A surface that mixes charged side chains with small nonpolar patches poses a chemical problem: a binder must cover the patches without stripping water from polar groups that it cannot pair. The target here, a KTSC domain-containing protein from Burkholderiales, presented such a surface to a nanobody. All structures and binding effects were predicted by computation, and none was measured.

Target sequence: MPKTYAAPAAFSTKPYVAIPTTPVESHQVAAIGYDAERRTLEVTFTRSPGHIYQYPNVAPEVHTAFMAAESKGKYFGEHIKPLAFDKFPAPVAA

Starting nanobody: EVQLVESGGGLVQPGGSLTLSCAASGSSISGLFMAWYRQAPGKKRELVAGITSGGGTYYMDSVKGRFTISRDNAKNSVYLQMNSLRAEDTAVYYCAAFDAYDVLADYYWGQGTLVTVSS

The two are predicted to dock like this:
């Protein structure tokens, strides 16, 4: 029976604090952003539109390496996917 | 497609050692990332250690230097050597497997094995 820490879960009950993201060239990863003050990485995925994933406790060196990786999907799976995250619905465009 | 069964849990005194094993069946683990998670009573499940398909390892800070994850793809198995055990290591330990190259694929989980560290 699957359990929750690395799989998509129900949306977080925490307030969403937006992080600006940059689109990336990847089959699986749509956009990446980082908030250095909160040490929080934001990731969106091409096959899960409208869902936002935030990874707390991510070192800035990890964000730098992620942005520099030749394959964003491979880097994500190897280094980010095992980490705890919060999932949020994307805000409605104004 | 992968079934995971943990073993090796038990009661041990502080400072003691245990080896946990995770036997996989149904499919080969050779292309999968493997990990051990633990869940103490009243707490969230947390990552303890992981091992990539290529053999790279990573550990949570509190177990670094005390725990060692390893894999034996020929035996379709993963191990966690736990040394210098402490009371805070008491938890149910779960083996997990995942495809690192499908960012949304679900994990495969075992049923868990209980480790109790008690004086």
């Amino acid at each position: 029976m699957p359990k929750t820490y690395a799989a998509p879960a129900a949306f977080s009950t925490k307030p969403y604090v937006a992080i600006p993201t940059t689109p990336v060239e990847s089959h699986q990863v749509a956009a990446i952003g980082y908030d250095a003050e909160r040490r929080t990485l934001e990731v969106t995925f091409t096959r899960s539109p409208g869902h936002i994933y935030q990874y707390p406790n991510v070192a800035p060196e990890v964000h730098t390496a992620f942005m520099a990786a030749e394959s964003k999907g491979k880097y994500f799976g190897e280094h980010i996917k095992p980490l705890a995250f919060d999932k949020f619905p994307a805000p409605v465009a104004a | 497609e992968v079934q995971l069964v943990e073993s090796g849990g038990g009661l041990v005194q502080p400072g003691g050692s245990l080896t946990l094993s995770c036997a996989a069946s149904g499919s080969s683990i050779s292309g999968l990332f493997m990990a051990w998670y633990r869940q103490a009573p009243g707490k969230k499940r947390e990552l303890v250690a992981g091992i990539t398909s290529g053999g790279g390892t990573y550990y949570m800070d509190s177990v670094k230097g005390r725990f060692t994850i390893s894999r034996d793809n020929a035996k379709n198995s993963v191990y966690l050597q736990m040394n210098s055990l402490r009371a805070e290591d008491t938890a149910v330990y779960y083996c997990a497997a995942f495809d690192a190259y499908d960012v949304l694929a679900d994990y495969y989980w075992g049923q868990g094995t209980l480790v109790t560290v008690s004086s």

Numbering is sequential along each chain rather than by an antibody scheme. The binder's CDR3 loop lay against target Q28, F45, R47 and the partly helical stretch from G73 to P82, with support from CDR1, CDR2 and the framework. Each candidate was built on, and compared with, the best design so far.

## Candidate 1: F98V/A100T/V103Q

In CDR3, F98 rested on target K81 and P82, A100 on G77, and V103 among Q28, F45, G73 and F76. In silico, F98V/A100T/V103Q lowered affinity for the target. No reliable pose emerged. Lost nonpolar packing was a plausible cause, although the mutations could not be judged separately.

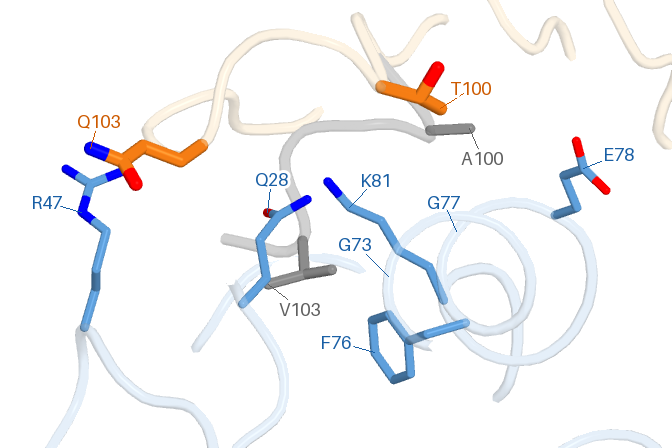
V103Q and A100T laid onto the earlier pose, with old side chains gray, new ones orange, and target residues, including Q28, F76 and G77, blue. In every panel, a dashed line is a polar contact in that particular model; the text follows the consensus of the predictions, so the two can differ.

## Candidate 2: D106W

Binder D106 only grazed target A7 and P8. D106W was predicted to weaken the interaction. The variant could not be placed with confidence, so contacts offered no explanation.

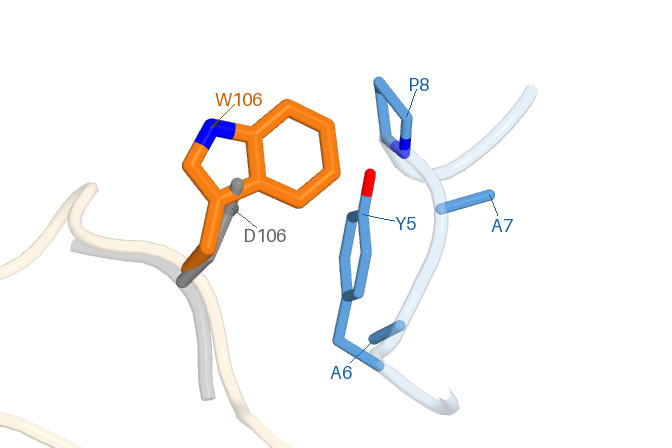
D106W beside target Y5, A6, A7 and P8.

## Candidate 3: D102Y

Binder D102 formed a backbone hydrogen bond to target K81. Computed binding after D102Y was weaker. The pose was uncertain, but tyrosine offers the same backbone groups, so the loss may have reflected a change in loop shape or charge.

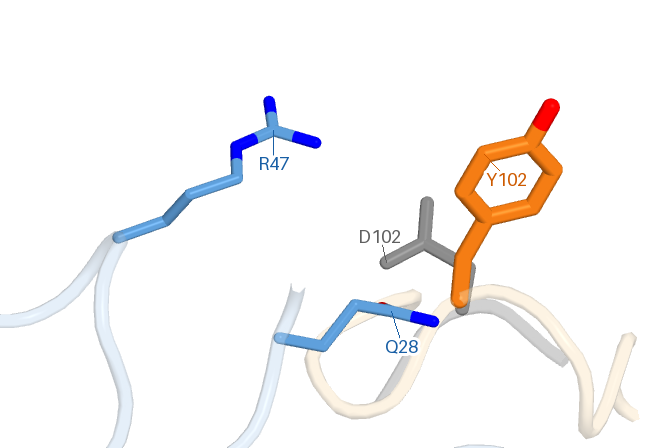
D102Y near target Q28 and R47.

## Candidate 4: V103Q

V103Q, now made alone, replaced the valine nestled among target Q28, F45, G73 and F76. The modelled complex was looser than with the starting design. No dependable geometry was obtained, though a polar amide would probably be poorly satisfied beside two phenylalanines.

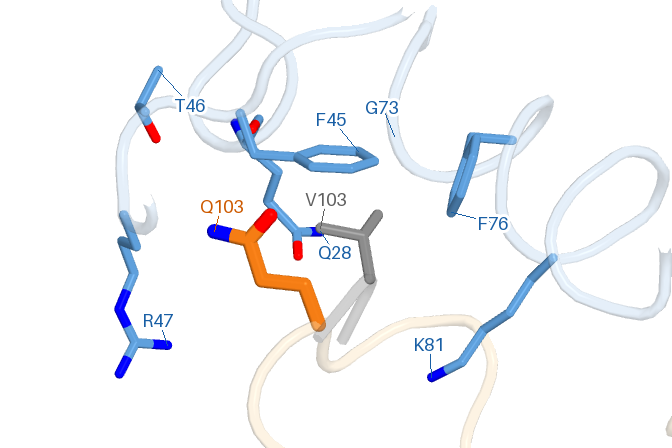
V103Q laid onto the earlier pose, among target Q28, F45, G73 and F76.

## Candidate 5: Y58N/F98Y/Y107D

Binder Y58, in CDR2, lay against target P82, F98 against K81 and P82, and Y107 against K81. In silico, Y58N/F98Y/Y107D reduced affinity. The binding mode was unresolved. Altering the aromatic cover of this target loop may have been costly, but no single mutation could be blamed.

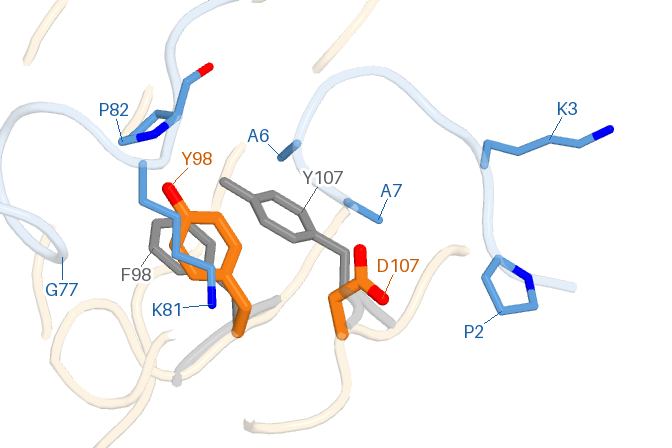
F98Y and Y107D laid onto the earlier pose, near target G77, K81 and P82.

## Candidate 6: Y58M

Y58M exchanged the ring lying on target P82 for a flexible thioether. It was predicted to strengthen the interaction greatly and was carried forward.

M58 itself only brushed target E78, H79, P82 and L83, but the pose shifted. Binder F33 gained packing against target P82, and binder T52 against target E78, while binder Y101 lost its packing on that glutamate. Backbone hydrogen bonding to target K81 passed from binder D99 and D102 to V103. The benefit probably came from this reseating, which a slimmer nonpolar side chain may have allowed.

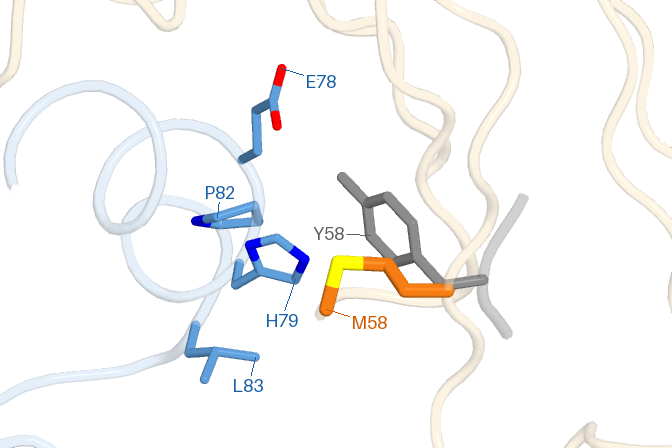
Y58M beside target E78, H79, P82 and L83.

## Candidate 7: V103H

V103H altered a valine that retained its packing and now bonded through its backbone to both target Q28 and K81. Predicted binding was far weaker. Histidine still met target F45 and F76 and added a hydrogen bond to S48, but lost the K81 bond and the packing against Q28 and G73. Neighbouring binder L104 came away from target F45 and S48, suggesting that the ring fitted poorly in the recess.

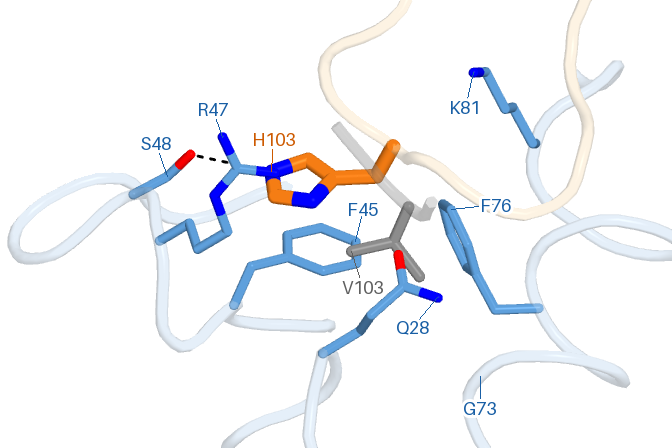
V103H among target Q28, F45, S48 and F76.

## Candidate 8: M58N

M58N put a short amide where methionine had skimmed target E78, H79, P82 and L83. The computed complex was much looser than with the best design so far. N58 held no lasting contact, and the pose shifted, reversing the contact changes that had accompanied Y58M. Removing the tyrosine ring was apparently insufficient without a nonpolar replacement.

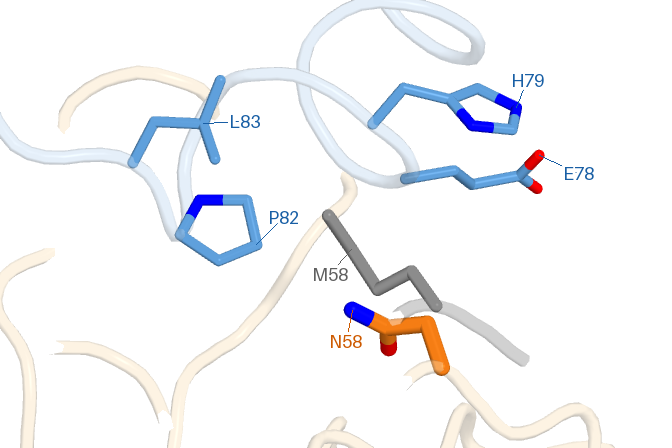
M58N near target E78, H79, P82 and L83.

## Candidate 9: M58H

M58H replaced the same lightly contacting methionine with a polar ring. In silico, affinity fell sharply. H58 found no stable partner, binder F33 left target P82, and binder V103 lost its bond to target K81. Like asparagine, histidine seemed unable to support the seating that methionine allowed.

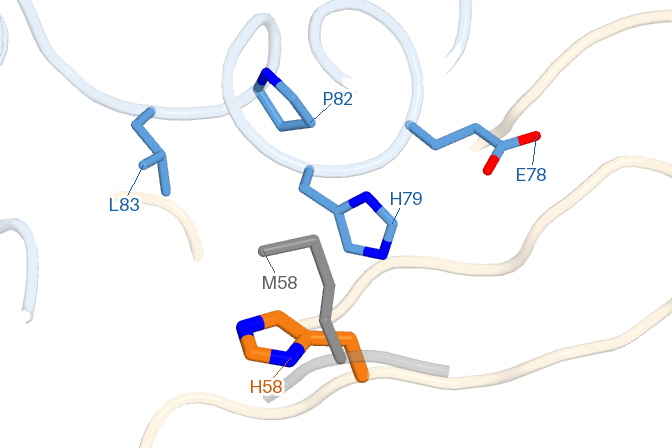
M58H near target E78, H79, P82 and L83.

## Candidate 10: Y107I

Binder Y107 now formed a hydrogen bond to the backbone of target K81. Y107I weakened the modelled interaction. Isoleucine only grazed target Y5 and A6. Binder D106 gained packing on target Y5, while binder K44 approached the like charge of target K14. A short, branched side chain probably could not reach target K81 as the ring had.

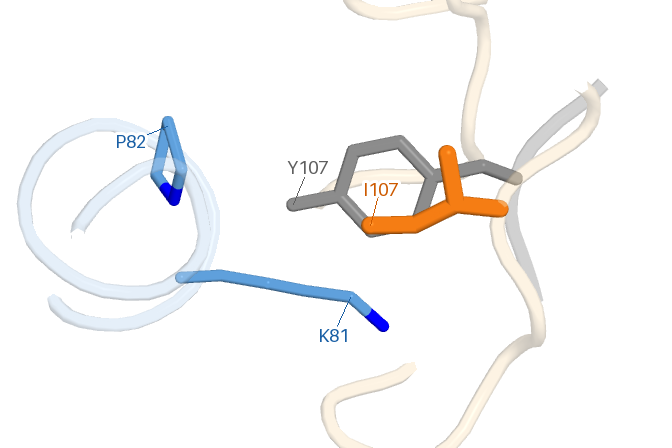
Y107I with target K81 and P82.

## Candidate 11: V103Q

V103Q again replaced the valine against target Q28, F45, G73 and F76, this time with binder M58 present. Predicted binding was weaker. Glutamine kept only the backbone bond to target Q28 and packing on F45, and binder L104 lost target F45 and S48. The longer, polar chain appeared to fill the recess less well.

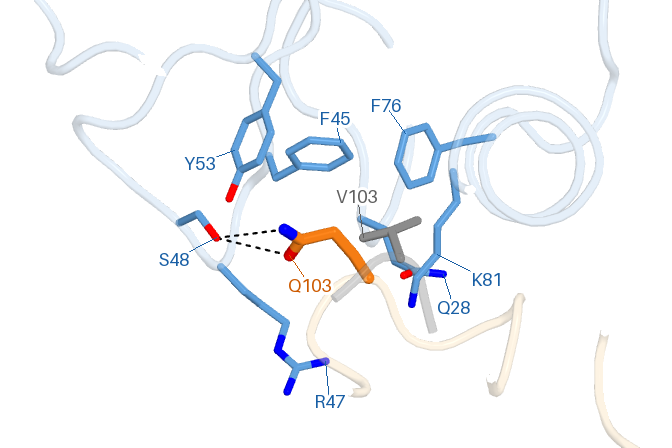
V103Q among target Q28, F45, Y53 and F76.

## Candidate 12: V103Y

V103Y placed a large ring where valine met target F45, G73 and F76. The modelled complex was far looser than with the best design so far. Tyrosine packed against target R47 and bonded to its backbone, but lost G73 and the K81 bond. Binder L104 lost its packing on target F45, R47 and S48. As with histidine, a new hydrogen bond apparently could not repay the disturbance to a neighbour.

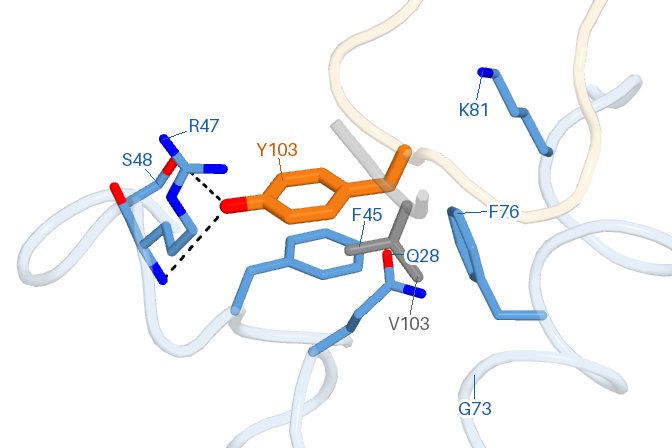
V103Y among target Q28, F45, R47 and F76.

## Candidate 13: M58L

M58L offered a branched hydrocarbon where methionine brushed target E78, H79, P82 and L83. In silico, affinity was about the same, and methionine was retained. Leucine lightly touched target E78 and H79, and binder D106 gained packing on target Y5. Aliphatic character, rather than sulfur itself, seemed to matter here.

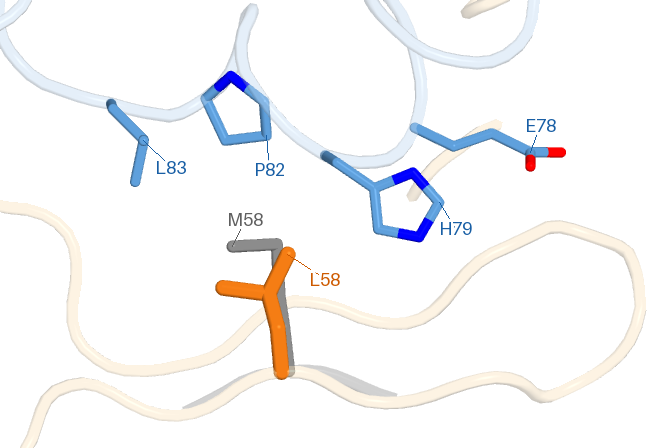
M58L beside target E78, H79, P82 and L83.

## Candidate 14: D102L

In the best design so far, D102 made only marginal contact with target Q28 and K81. D102L was predicted to weaken the interaction. Leucine gained a backbone bond to target K81, so the contacts did not explain the loss. Together with D102Y, it suggested a preference for a small or acidic residue near that lysine.

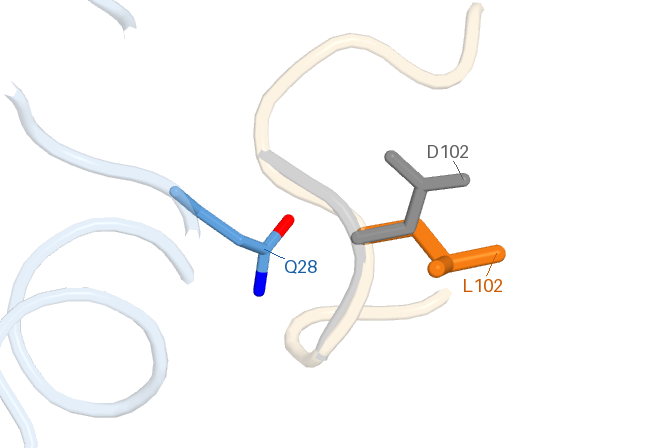
D102L beside target Q28.

## Candidate 15: F33Y/F98H/Y107F

Binder F33, in CDR1, covered target E78 and P82, F98 lay on target K81 and P82, and Y107 bonded to the K81 backbone. Computed binding after F33Y/F98H/Y107F was weaker. Y33 kept its partners and F107 packed against target K81. H98 bonded to the backbone of target G77 but lost P82, and binder V103 lost its bond to target K81. Reduced cover of the proline was a possible cause, though F98H was not isolated.

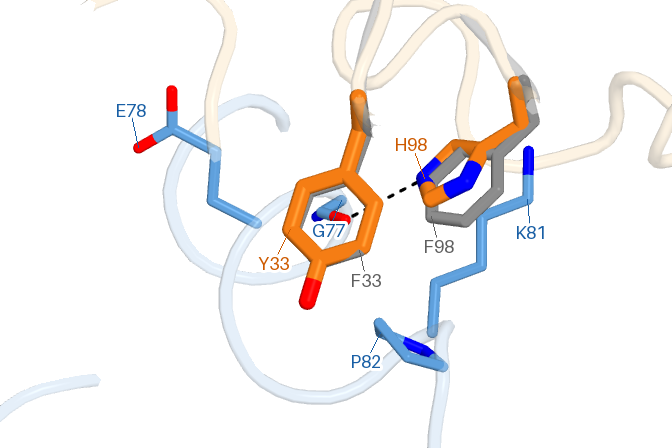
F98H and F33Y with target G77, E78, K81 and P82.

## Candidate 16: Y107F

Y107F alone removed the hydroxyl from the tyrosine bonded to the backbone of target K81. The predicted complex was tighter than with the best design so far, and the mutation was carried forward. F107 lay against target K81, and binder D102 regained its backbone bond to that residue. Lysine has a long hydrocarbon stem, and laying a ring along it may have been worth more than the lost hydrogen bond.

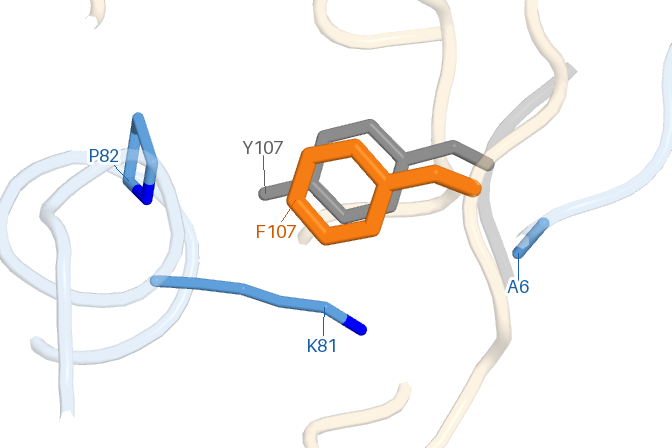
Y107F with target A6, K81 and P82.

## Candidate 17: F33Y/Y101S/A105S

Binder F33 rested on target E78 and P82. Binder Y101 touched target K74 and bonded to E78 and, through its backbone, Q28, while the backbone of binder A105 bonded to target K81. In silico, F33Y/Y101S/A105S raised affinity, and all three mutations were kept.

Y33 preserved its packing, S101 retained only the bond to target Q28, and S105 added a side-chain hydrogen bond to target K81. That bond may have helped, but the individual contributions could not be separated.

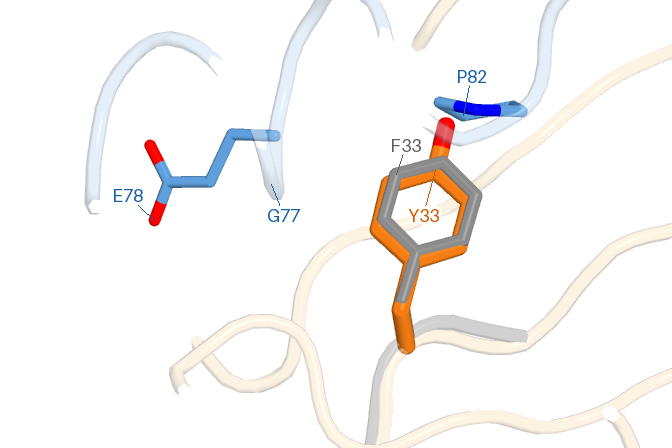
F33Y beside target G77, E78 and P82.

## What the predictions favored

The best design overall carried F33Y/Y58M/Y101S/A105S/Y107F. Its interface was modelled with confidence, and its predicted binding was far stronger than that of the starting nanobody.

Final sequence: EVQLVESGGGLVQPGGSLTLSCAASGSSISGLYMAWYRQAPGKKRELVAGITSGGGTMYMDSVKGRFTISRDNAKNSVYLQMNSLRAEDTAVYYCAAFDASDVLSDFYWGQGTLVTVSS

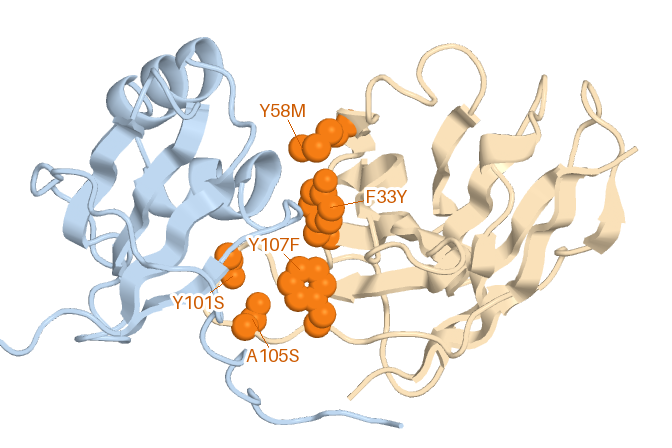
The whole final complex, with the target pale blue, the binder pale orange, and side chains that differ from the start as orange spheres.

The predictions favored a CDR3 that engaged two features of the target. The recess formed by Q28, F45, G73 and F76 preferred compact, nonpolar binder V103, which left binder L104 resting on target F45, R47 and S48. The target's K81–P82 loop suited an aromatic cover from binder Y33, F98 and F107. Hydrogen bonds completed that hold, from binder D102, V103 and S105 to target K81, and from binder Y37 to the backbone of target P82. At the edge, near target H79, binder position 58 favored methionine or leucine, whereas position 101 could do without its ring, at least alongside Y33 and S105.

The predictions argued against larger or polar residues at binder position 103, polar or aromatic ones at 58, bulky hydrophobic replacements for D102 or D106, and loss of the ring at 107. Combinations that replaced F98 also fared worse. A new hydrogen bond was a poor trade when it came at the expense of the surrounding packing.